# Fitting a minibinder to a haloarchaeal chemotaxis protein

The surface covered by this binder was built mostly from β-strands, with a short helical stretch and a few loops alongside, and it mixed hydrophobic side chains with charged ones. It belonged to a chemotaxis signal transduction protein from Haloarculaceae, of which the sequence here may be a single domain. The binder, a helical miniprotein of 94 residues, met it with its second and third helices.

Target: MSLKASDSETQTADEDIQVLEFELDGQRYCVMIAAVMEIVDEEPLTKVPSSGRHVLGVMNLRDETTTIIDPTVVFGVDSTAGDRRIIIFDDDSDEQYGWLVDSVHRVSTFKRSDVEEQADAEAIRGLVNRDEDFLIWVDPSVINGESTTL

Starting binder: GLSLREIYEIFKDFVENKAEKMSIEEIADVLWFIRRELRKKNRKVLRAYKAAGNRLYLALEYGGLNMKELLEDPKFKELVKEVIEAFEKALAKQ

This is the structural model for those sequences.
Amino acid sequence: MSLKASDSETQTADEDIQVLEFELDGQRYCVMIAAVMEIVDEEPLTKVPSSGRHVLGVMNLRDETTTIIDPTVVFGVDSTAGDRRIIIFDDDSDEQYGWLVDSVHRVSTFKRSDVEEQADAEAIRGLVNRDEDFLIWVDPSVINGESTTL
Amino acid sequence: GLSLREIYEIFKDFVENKAEKMSIEEIADVLWFIRRELRKKNRKVLRAYKAAGNRLYLALEYGGLNMKELLEDPKFKELVKEVIEAFEKALAKQ
Repeated sequence: MSLKASDSETQTADEDIQVLEFELDGQRYCVMIAAVMEIVDEEPLTKVPSSGRHVLGVMNLRDETTTIIDPTVVFGVDSTAGDRRIIIFDDDSDEQYGWLVDSVHRVSTFKRSDVEEQADAEAIRGLVNRDEDFLIWVDPSVINGESTTL
Repeated sequence: GLSLREIYEIFKDFVENKAEKMSIEEIADVLWFIRRELRKKNRKVLRAYKAAGNRLYLALEYGGLNMKELLEDPKFKELVKEVIEAFEKALAKQ
């Protein structure tokens, strides 16, 4: 038990949250860096018959089958041309998932107190207010966990 | 397969000696290998390892740091300490 964590309720509100920023349809999103294993270049995918609409296909990464998801389908936005990359996620299951995104930008940090919670979206942890814009903070496990049930 | 102690020695050698001399692709290969081995052996150690490994990769590729700078970063040092503690706790149970 950390003395910092147990000292004050404000310590939780002041927590530094580290994220990877990426873009879909001109809008900035982020996921916690702990969820990200690797970022790779887009490559041709093998389509999976009878997979969900959000599943683009599969690829082999380091001798493991990785399911590639189109998050624009999940979030109801459009994909735009760019320097597209695939974010490979790290979770506790034996299944591996990636997201094809319009671009990947940077690692950044924000305070939990800057987060406006979103009650209506299960996969969205909140909106992060910044001086120039905002980030949509996403929990990838919600999307990845339900995406291959066919 | 490798024993938990062998994986631990590989992790320490990688962080302390090898990563500095590797390309990002080689680093990813090693990180993936260790992750795979830990998934077979000990999921508690795996969880601590994921935090450190993911930070290492992203700091080098997207964070603007080199390995020497990362090794001096207080947050990364804390994550590595947590991995070492998780390994040692798991090994004490064997």

All structures and verdicts on binding here came from computer predictions, not from measurements. A script chose the mutations, and each variant was built on and compared with the best design so far, called the template.

## 1. Arginine 43 to glutamate, tyrosine 62 to tryptophan

This pair came out behind in the prediction. In the binder's third helix, Arg43 had formed a salt bridge with the target's Asp94, which glutamate could not keep. Tyr62 had rested against the target's Leu20, Ile39 and Val104, and the larger tryptophan exchanged Leu20 for His105. Either the charge reversal or the altered fit could have been responsible.

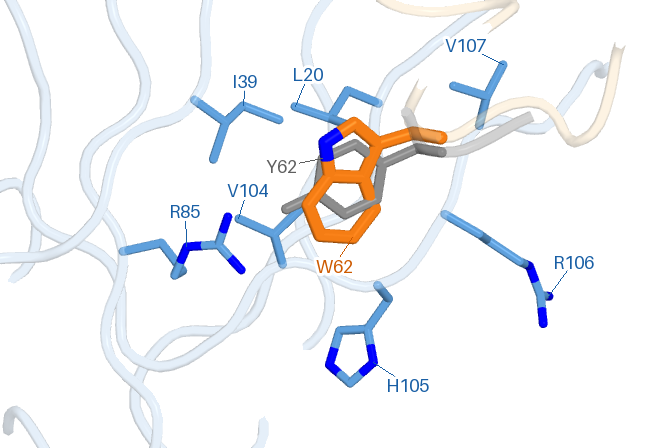
Tyrosine 62 to tryptophan near the target's Leu20, Ile39, Val104 and His105, with the old side chain gray, the new one orange and target residues blue. Each close-up shows one of several predicted models, with close polar atoms joined by dashes; some don't hold up in repeat predictions, and the text doesn't count them.

## 2. Arginine 47 to phenylalanine

The variant was a poorer predicted binder. Arg47 had only grazed the target's Asp92, and phenylalanine found no lasting partner. The contacts explained little, although a positive charge may have suited this acidic loop better than a hydrophobic ring.

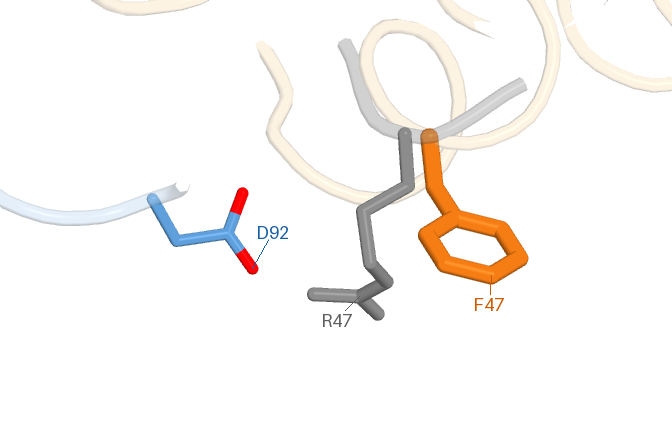
Arginine 47 to phenylalanine beside the target's Asp92.

## 3. Arginine 35 to alanine, tyrosine 57 to phenylalanine

Together these fell far behind, and the prediction could no longer place the binder reliably. Arg35, in helix 2, had lain against the target's Met37 and paired with Asp90. Tyr57, in helix 3, had leaned on the target's Glu38 and hydrogen-bonded to the backbone of Ile39. The mutations removed both a charge and a hydroxyl, so neither could be blamed alone.

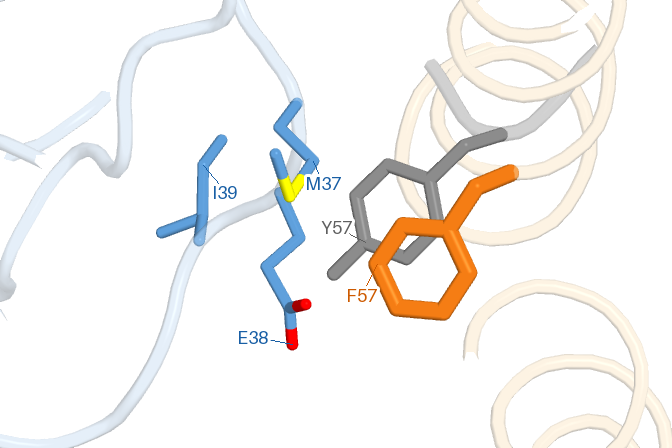
Tyrosine 57 to phenylalanine with the target's Met37, Glu38 and Ile39.

## 4. Alanine 28 to asparagine

This single mutation made a far poorer predicted binder, with no dependable docking arrangement. Ala28, in helix 2, had just brushed the target's Glu38 and Arg62. Such light contact can hide a tight space: asparagine may have crowded the interface, and it also favors helices less than alanine does.

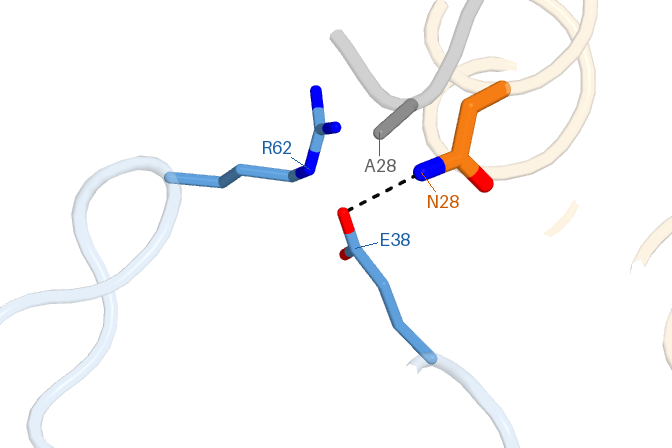
Alanine 28 to asparagine near the target's Glu38 and Arg62.

## 5. Alanine 28 to glutamine, tryptophan 32 to asparagine, tyrosine 57 to histidine, lysine 75 to glutamine

The prediction put this variant far behind and left its placement uncertain. Trp32 had spread across the target's Met37, Arg62 and Gln96, an area asparagine was too small to cover. Position 28 grew again, Tyr57 gave way to a shorter ring, and Lys75 had been only marginally near the target's Gln18. Their separate effects could not be untangled.

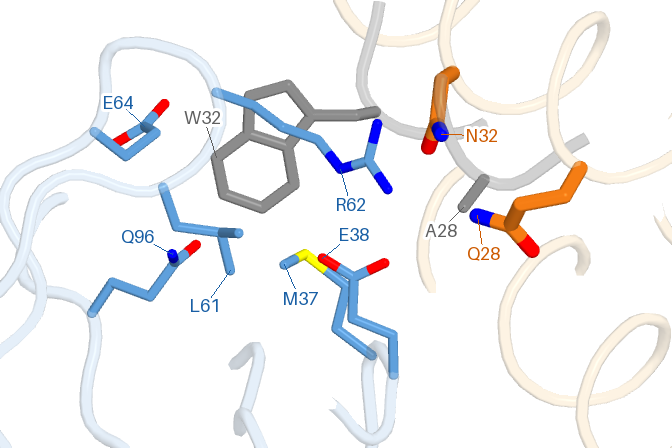
Tryptophan 32 to asparagine and alanine 28 to glutamine near the target's Met37, Glu38, Arg62 and Gln96.

## 6. Alanine 28 to glutamate, lysine 50 to glutamine

The result was a much poorer predicted binder that lacked a credible bound position. Lys50, in helix 3, had formed salt bridges with the target's Asp90 and Asp92 and a hydrogen bond to the backbone of Asp91. Glutamine removed that charge, while glutamate at 28 added bulk and a negative charge near the target's Glu38. Both were plausible liabilities.

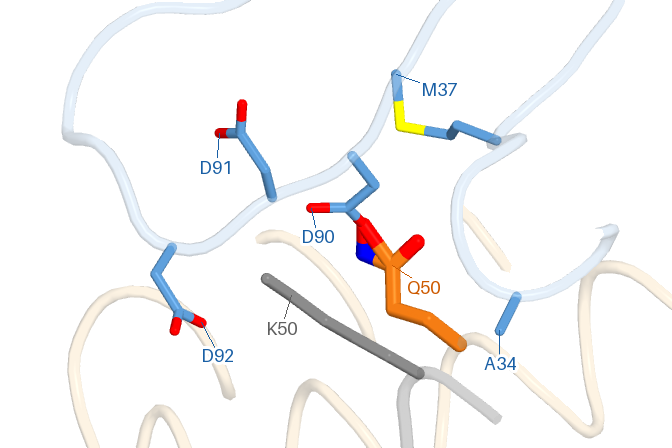
Lysine 50 to glutamine beside the target's Asp90, Asp91 and Asp92.

## 7. Leucine 58 to alanine

Alanine came out ahead in the prediction, and this variant became the template. Leu58, in helix 3, had touched the target's Ile33 and Val36, whereas alanine reached only Ile33. The binder's Asn54 also lost its hydrogen bond to the Val36 backbone. Lost contacts could not explain a gain, but the smaller side chain may have let the helix settle more comfortably.

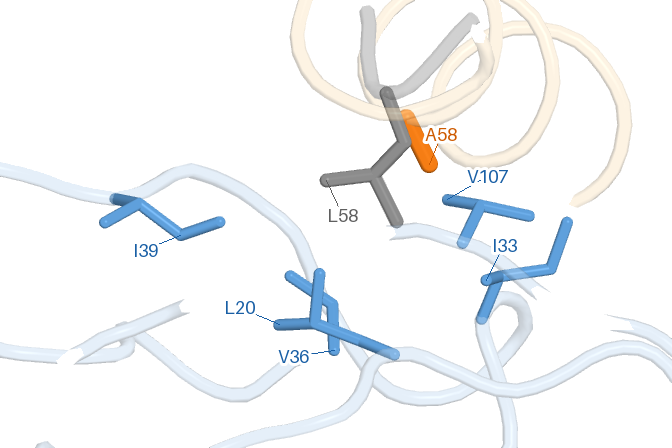
Leucine 58 to alanine facing the target's Ile33 and Val36.

## 8. Tryptophan 32 to arginine, alanine 58 to leucine

This combination landed far behind in the prediction, with no trustworthy model of the complex. In the template, Trp32 had contacted the target's Met37, Leu61, Arg62, Ile88 and Gln96 and hydrogen-bonded to Glu38. Leucine at 58 had been compatible with docking in the starting design, so suspicion fell mainly on arginine, which replaced a broad ring with a positive charge near the target's Arg62.

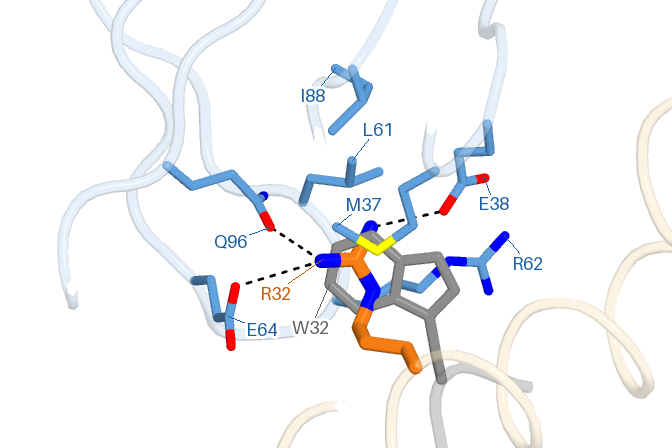
Tryptophan 32 to arginine among the target's Met37, Glu38, Leu61, Arg62, Ile88 and Gln96.

## 9. Glycine 53 to alanine, arginine 55 to tyrosine

These helix 3 mutations gave a better predicted binder and were carried forward. Arg55 had hydrogen-bonded to the target's Gln18 and touched Ile33; tyrosine laid its ring against both. Position 53 made no regular contact either way, though alanine may have steadied the helix, so the credit could not be assigned. Elsewhere, the binder's Ala28 settled against the target's Glu38, and Arg43 lost its salt bridge to Asp94.

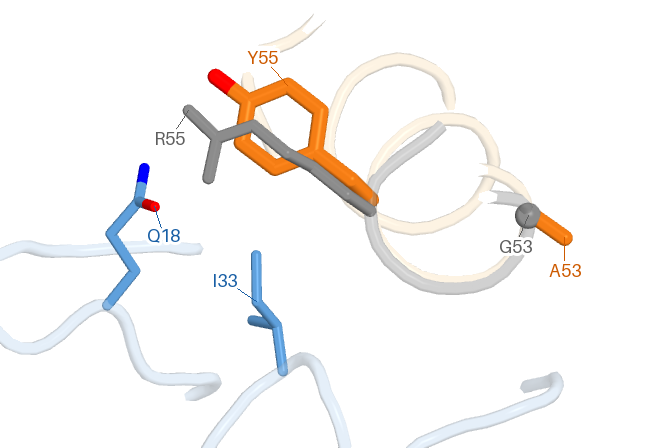
Arginine 55 to tyrosine and glycine 53 to alanine, with the target's Gln18 and Ile33.

## 10. Alanine 59 to lysine, lysine 93 to glutamate

The variant finished about level in the prediction, so the template stayed. Lysine at 59 reached the target's Gln18 with a hydrogen bond that alanine could not offer, while position 93, in the last helix, remained off the interface. The salt bridge from the binder's Arg43 to the target's Asp94 also returned. Added polar contacts can yield little when they merely replace interactions with water.

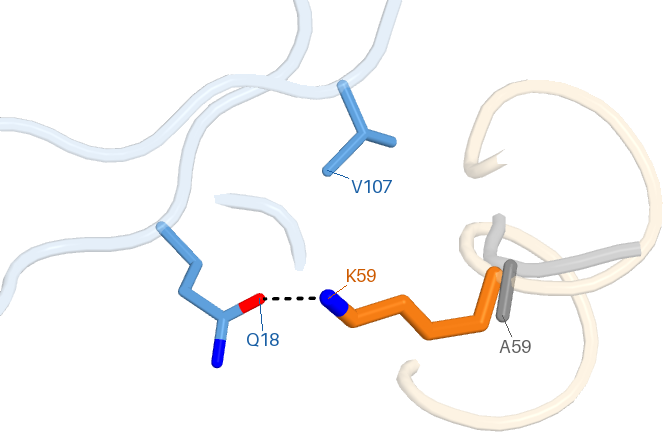
Alanine 59 to lysine near the target's Gln18 and Val107.

## 11. Lysine 50 to asparagine

Asparagine made this a poorer predicted binder. It still touched the target's Asp90 and hydrogen-bonded to it, but lysine's salt bridges to Asp90 and Asp92 disappeared, as did its bond to the Asp91 backbone. The acidic loop appeared to prefer a long, positive side chain, consistent with the earlier glutamine variant.

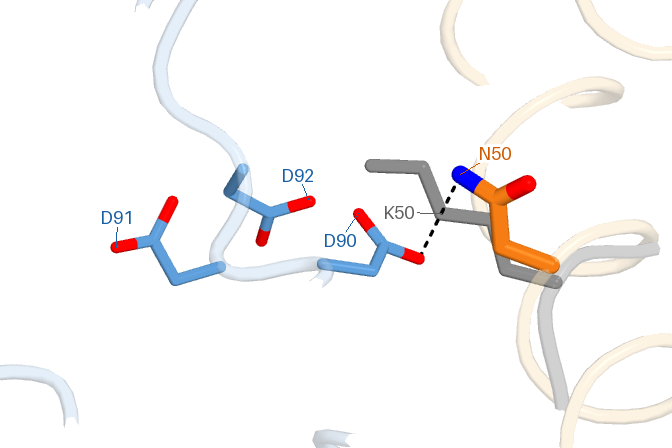
Lysine 50 to asparagine at the target's Asp90, Asp91 and Asp92.

## 12. Asparagine 66 to threonine

Predicted binding was essentially unchanged, and the mutation was not kept. Neither residue in this binder loop engaged the target consistently. Some contacts elsewhere dropped out, including the salt bridge from the binder's Arg36 to the target's Glu64, without evident cost.

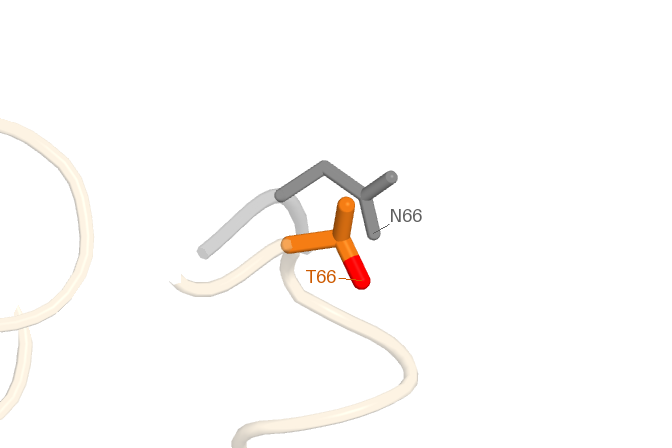
Asparagine 66 to threonine, with no target residue close enough to be drawn.

## 13. Aspartate 29 to asparagine, glutamate 61 to arginine

The pair came out far behind in the prediction. In helix 2, Asp29's salt bridge with the target's Arg62 became a hydrogen bond from neutral asparagine. In helix 3, Glu61 had skimmed the target's Arg85; arginine gained a hydrogen bond to the Ile39 backbone but brought like charges together. Both mutations plausibly worsened the charge match.

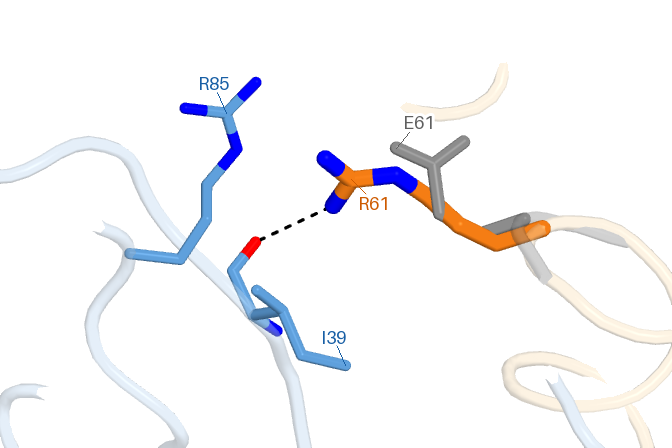
Glutamate 61 to arginine near the target's Ile39 and Arg85.

## 14. Arginine 35 to lysine

This conservative swap was a poorer predicted binder. Lysine stayed against the target's Met37 but lost arginine's packing and salt bridge with Asp90. Charge alone was apparently insufficient, and the reach of arginine's broad guanidinium group probably mattered.

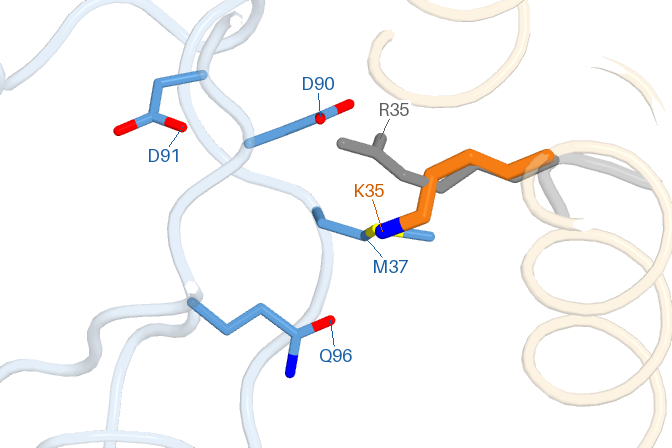
Arginine 35 to lysine with the target's Met37, Asp90, Asp91 and Gln96.

## 15. Aspartate 29 to tyrosine, arginine 35 to lysine, asparagine 54 to glutamine, glutamate 61 to glycine

This variant trailed far behind in the prediction and could not be docked convincingly. It removed the charge that had paired with the target's Arg62, repeated the unfavorable lysine at 35 and put flexible glycine into helix 3. It also lengthened Asn54, which had nestled against the target's Ala34 and Val36, hydrogen-bonding to the Ala34 backbone and to Asp90. No single cause could be isolated.

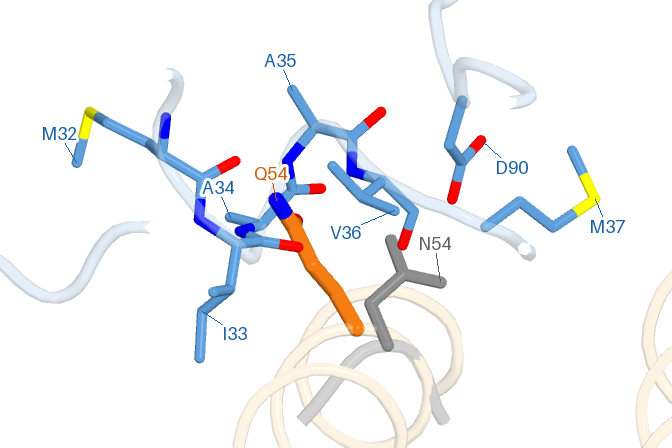
Asparagine 54 to glutamine, laid onto the earlier design's pose, near the target's Ala34, Val36 and Asp90.

## 16. Asparagine 54 to leucine, glutamate 61 to glutamine

A far poorer predicted binder resulted, its position on the target unresolved. Leucine resembled Asn54 in size but could not hydrogen-bond to the target's Ala34 backbone or Asp90. Since Glu61 had been only a marginal neighbor of the target's Arg85, position 54 was the likelier cause, though it was not tested alone.

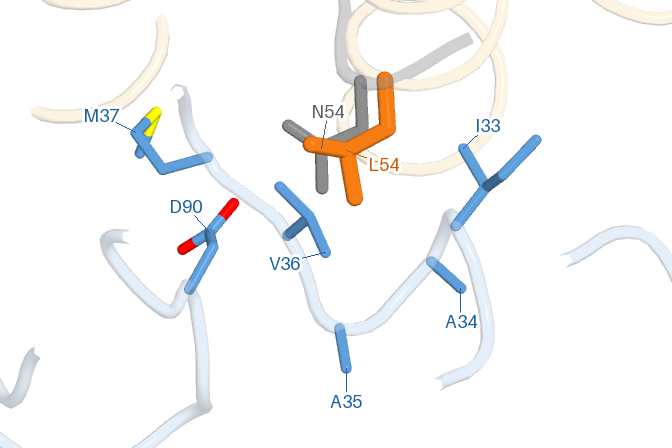
Asparagine 54 to leucine beside the target's Ala34, Val36 and Asp90.

## 17. Valine 15 to isoleucine, alanine 59 to lysine, glutamate 61 to alanine, valine 80 to leucine

This set came out ahead in the prediction and became the template. Lys59 again hydrogen-bonded to the target's Gln18, alanine at 61 gave up glutamate's faint contact with Arg85, and the binder's Arg36 lost its links to the target's Arg62 backbone and Glu64. Positions 15 and 80, in helices 1 and 5, stayed off the interface but may have altered the binder's own packing. Lys59 had brought no clear gain in variant 10, and the contacts did not reveal what helped here.

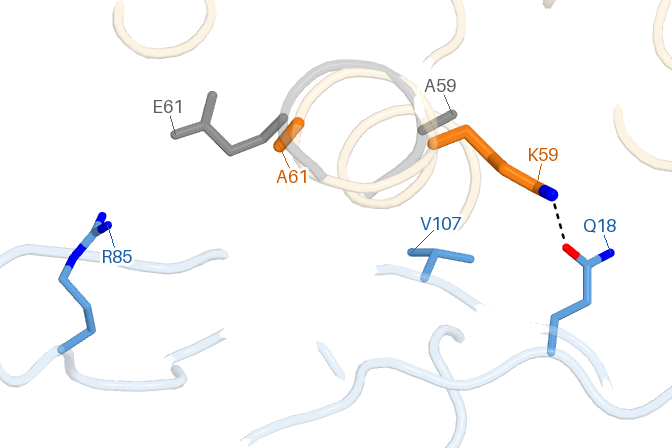
Alanine 59 to lysine and glutamate 61 to alanine, with the target's Gln18, Arg85 and Val107.

## What this target wants from a binder

Variant 17 was the best design overall, a far better predicted binder than the start, with a confidently modelled interface. It carried Ala58 from variant 7, Ala53 and Tyr55 from variant 9, and its own Ile15, Lys59, Ala61 and Leu80.

Final binder: GLSLREIYEIFKDFIENKAEKMSIEEIADVLWFIRRELRKKNRKVLRAYKAAANYLYAKLAYGGLNMKELLEDPKFKELLKEVIEAFEKALAKQ

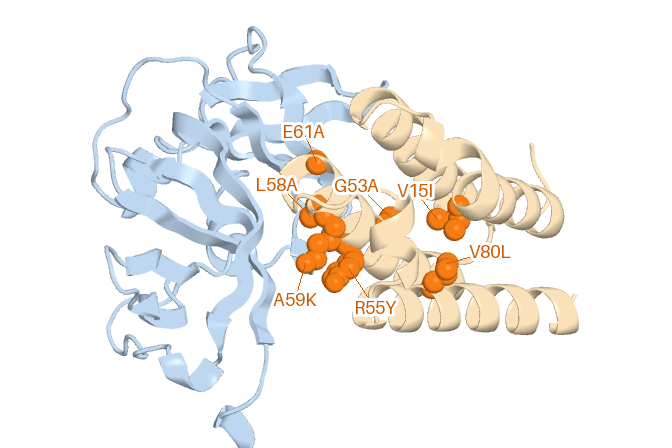
The final complex, with the target pale blue, the binder pale orange and side chains that differ from the start as orange spheres.

The predictions favored positive side chains with enough reach at the target's acidic loop: binder Arg35 and Lys50, both paired with Asp90. They also favored small residues in two places, binder Ala28 against the target's Glu38 and Ala58 against Ile33. Single mutations supported each of these, as well as keeping Arg47.

Evidence for the rest came from combined mutations and modelled contacts. It favored a broad aromatic at binder position 32 over the target's Met37, Leu61 and Arg62, with acidic Asp29 pairing with that arginine. In helix 3, it favored a compact hydrogen-bonding residue, Asn54, between the target's Ala34 backbone and Asp90. Tyrosines covered the strands: binder Tyr55 at Gln18 and Ile33, Tyr57 at Glu38 and the Ile39 backbone, and Tyr62 on Leu20, Ile39 and Val104.

The predictions argued against enlarging binder position 28, restoring leucine at 58, shortening Arg35 or neutralizing Lys50. Less certainly, they discouraged replacing Trp32 or Asn54, removing Asp29's charge, or placing a positive charge beside the target's Arg85.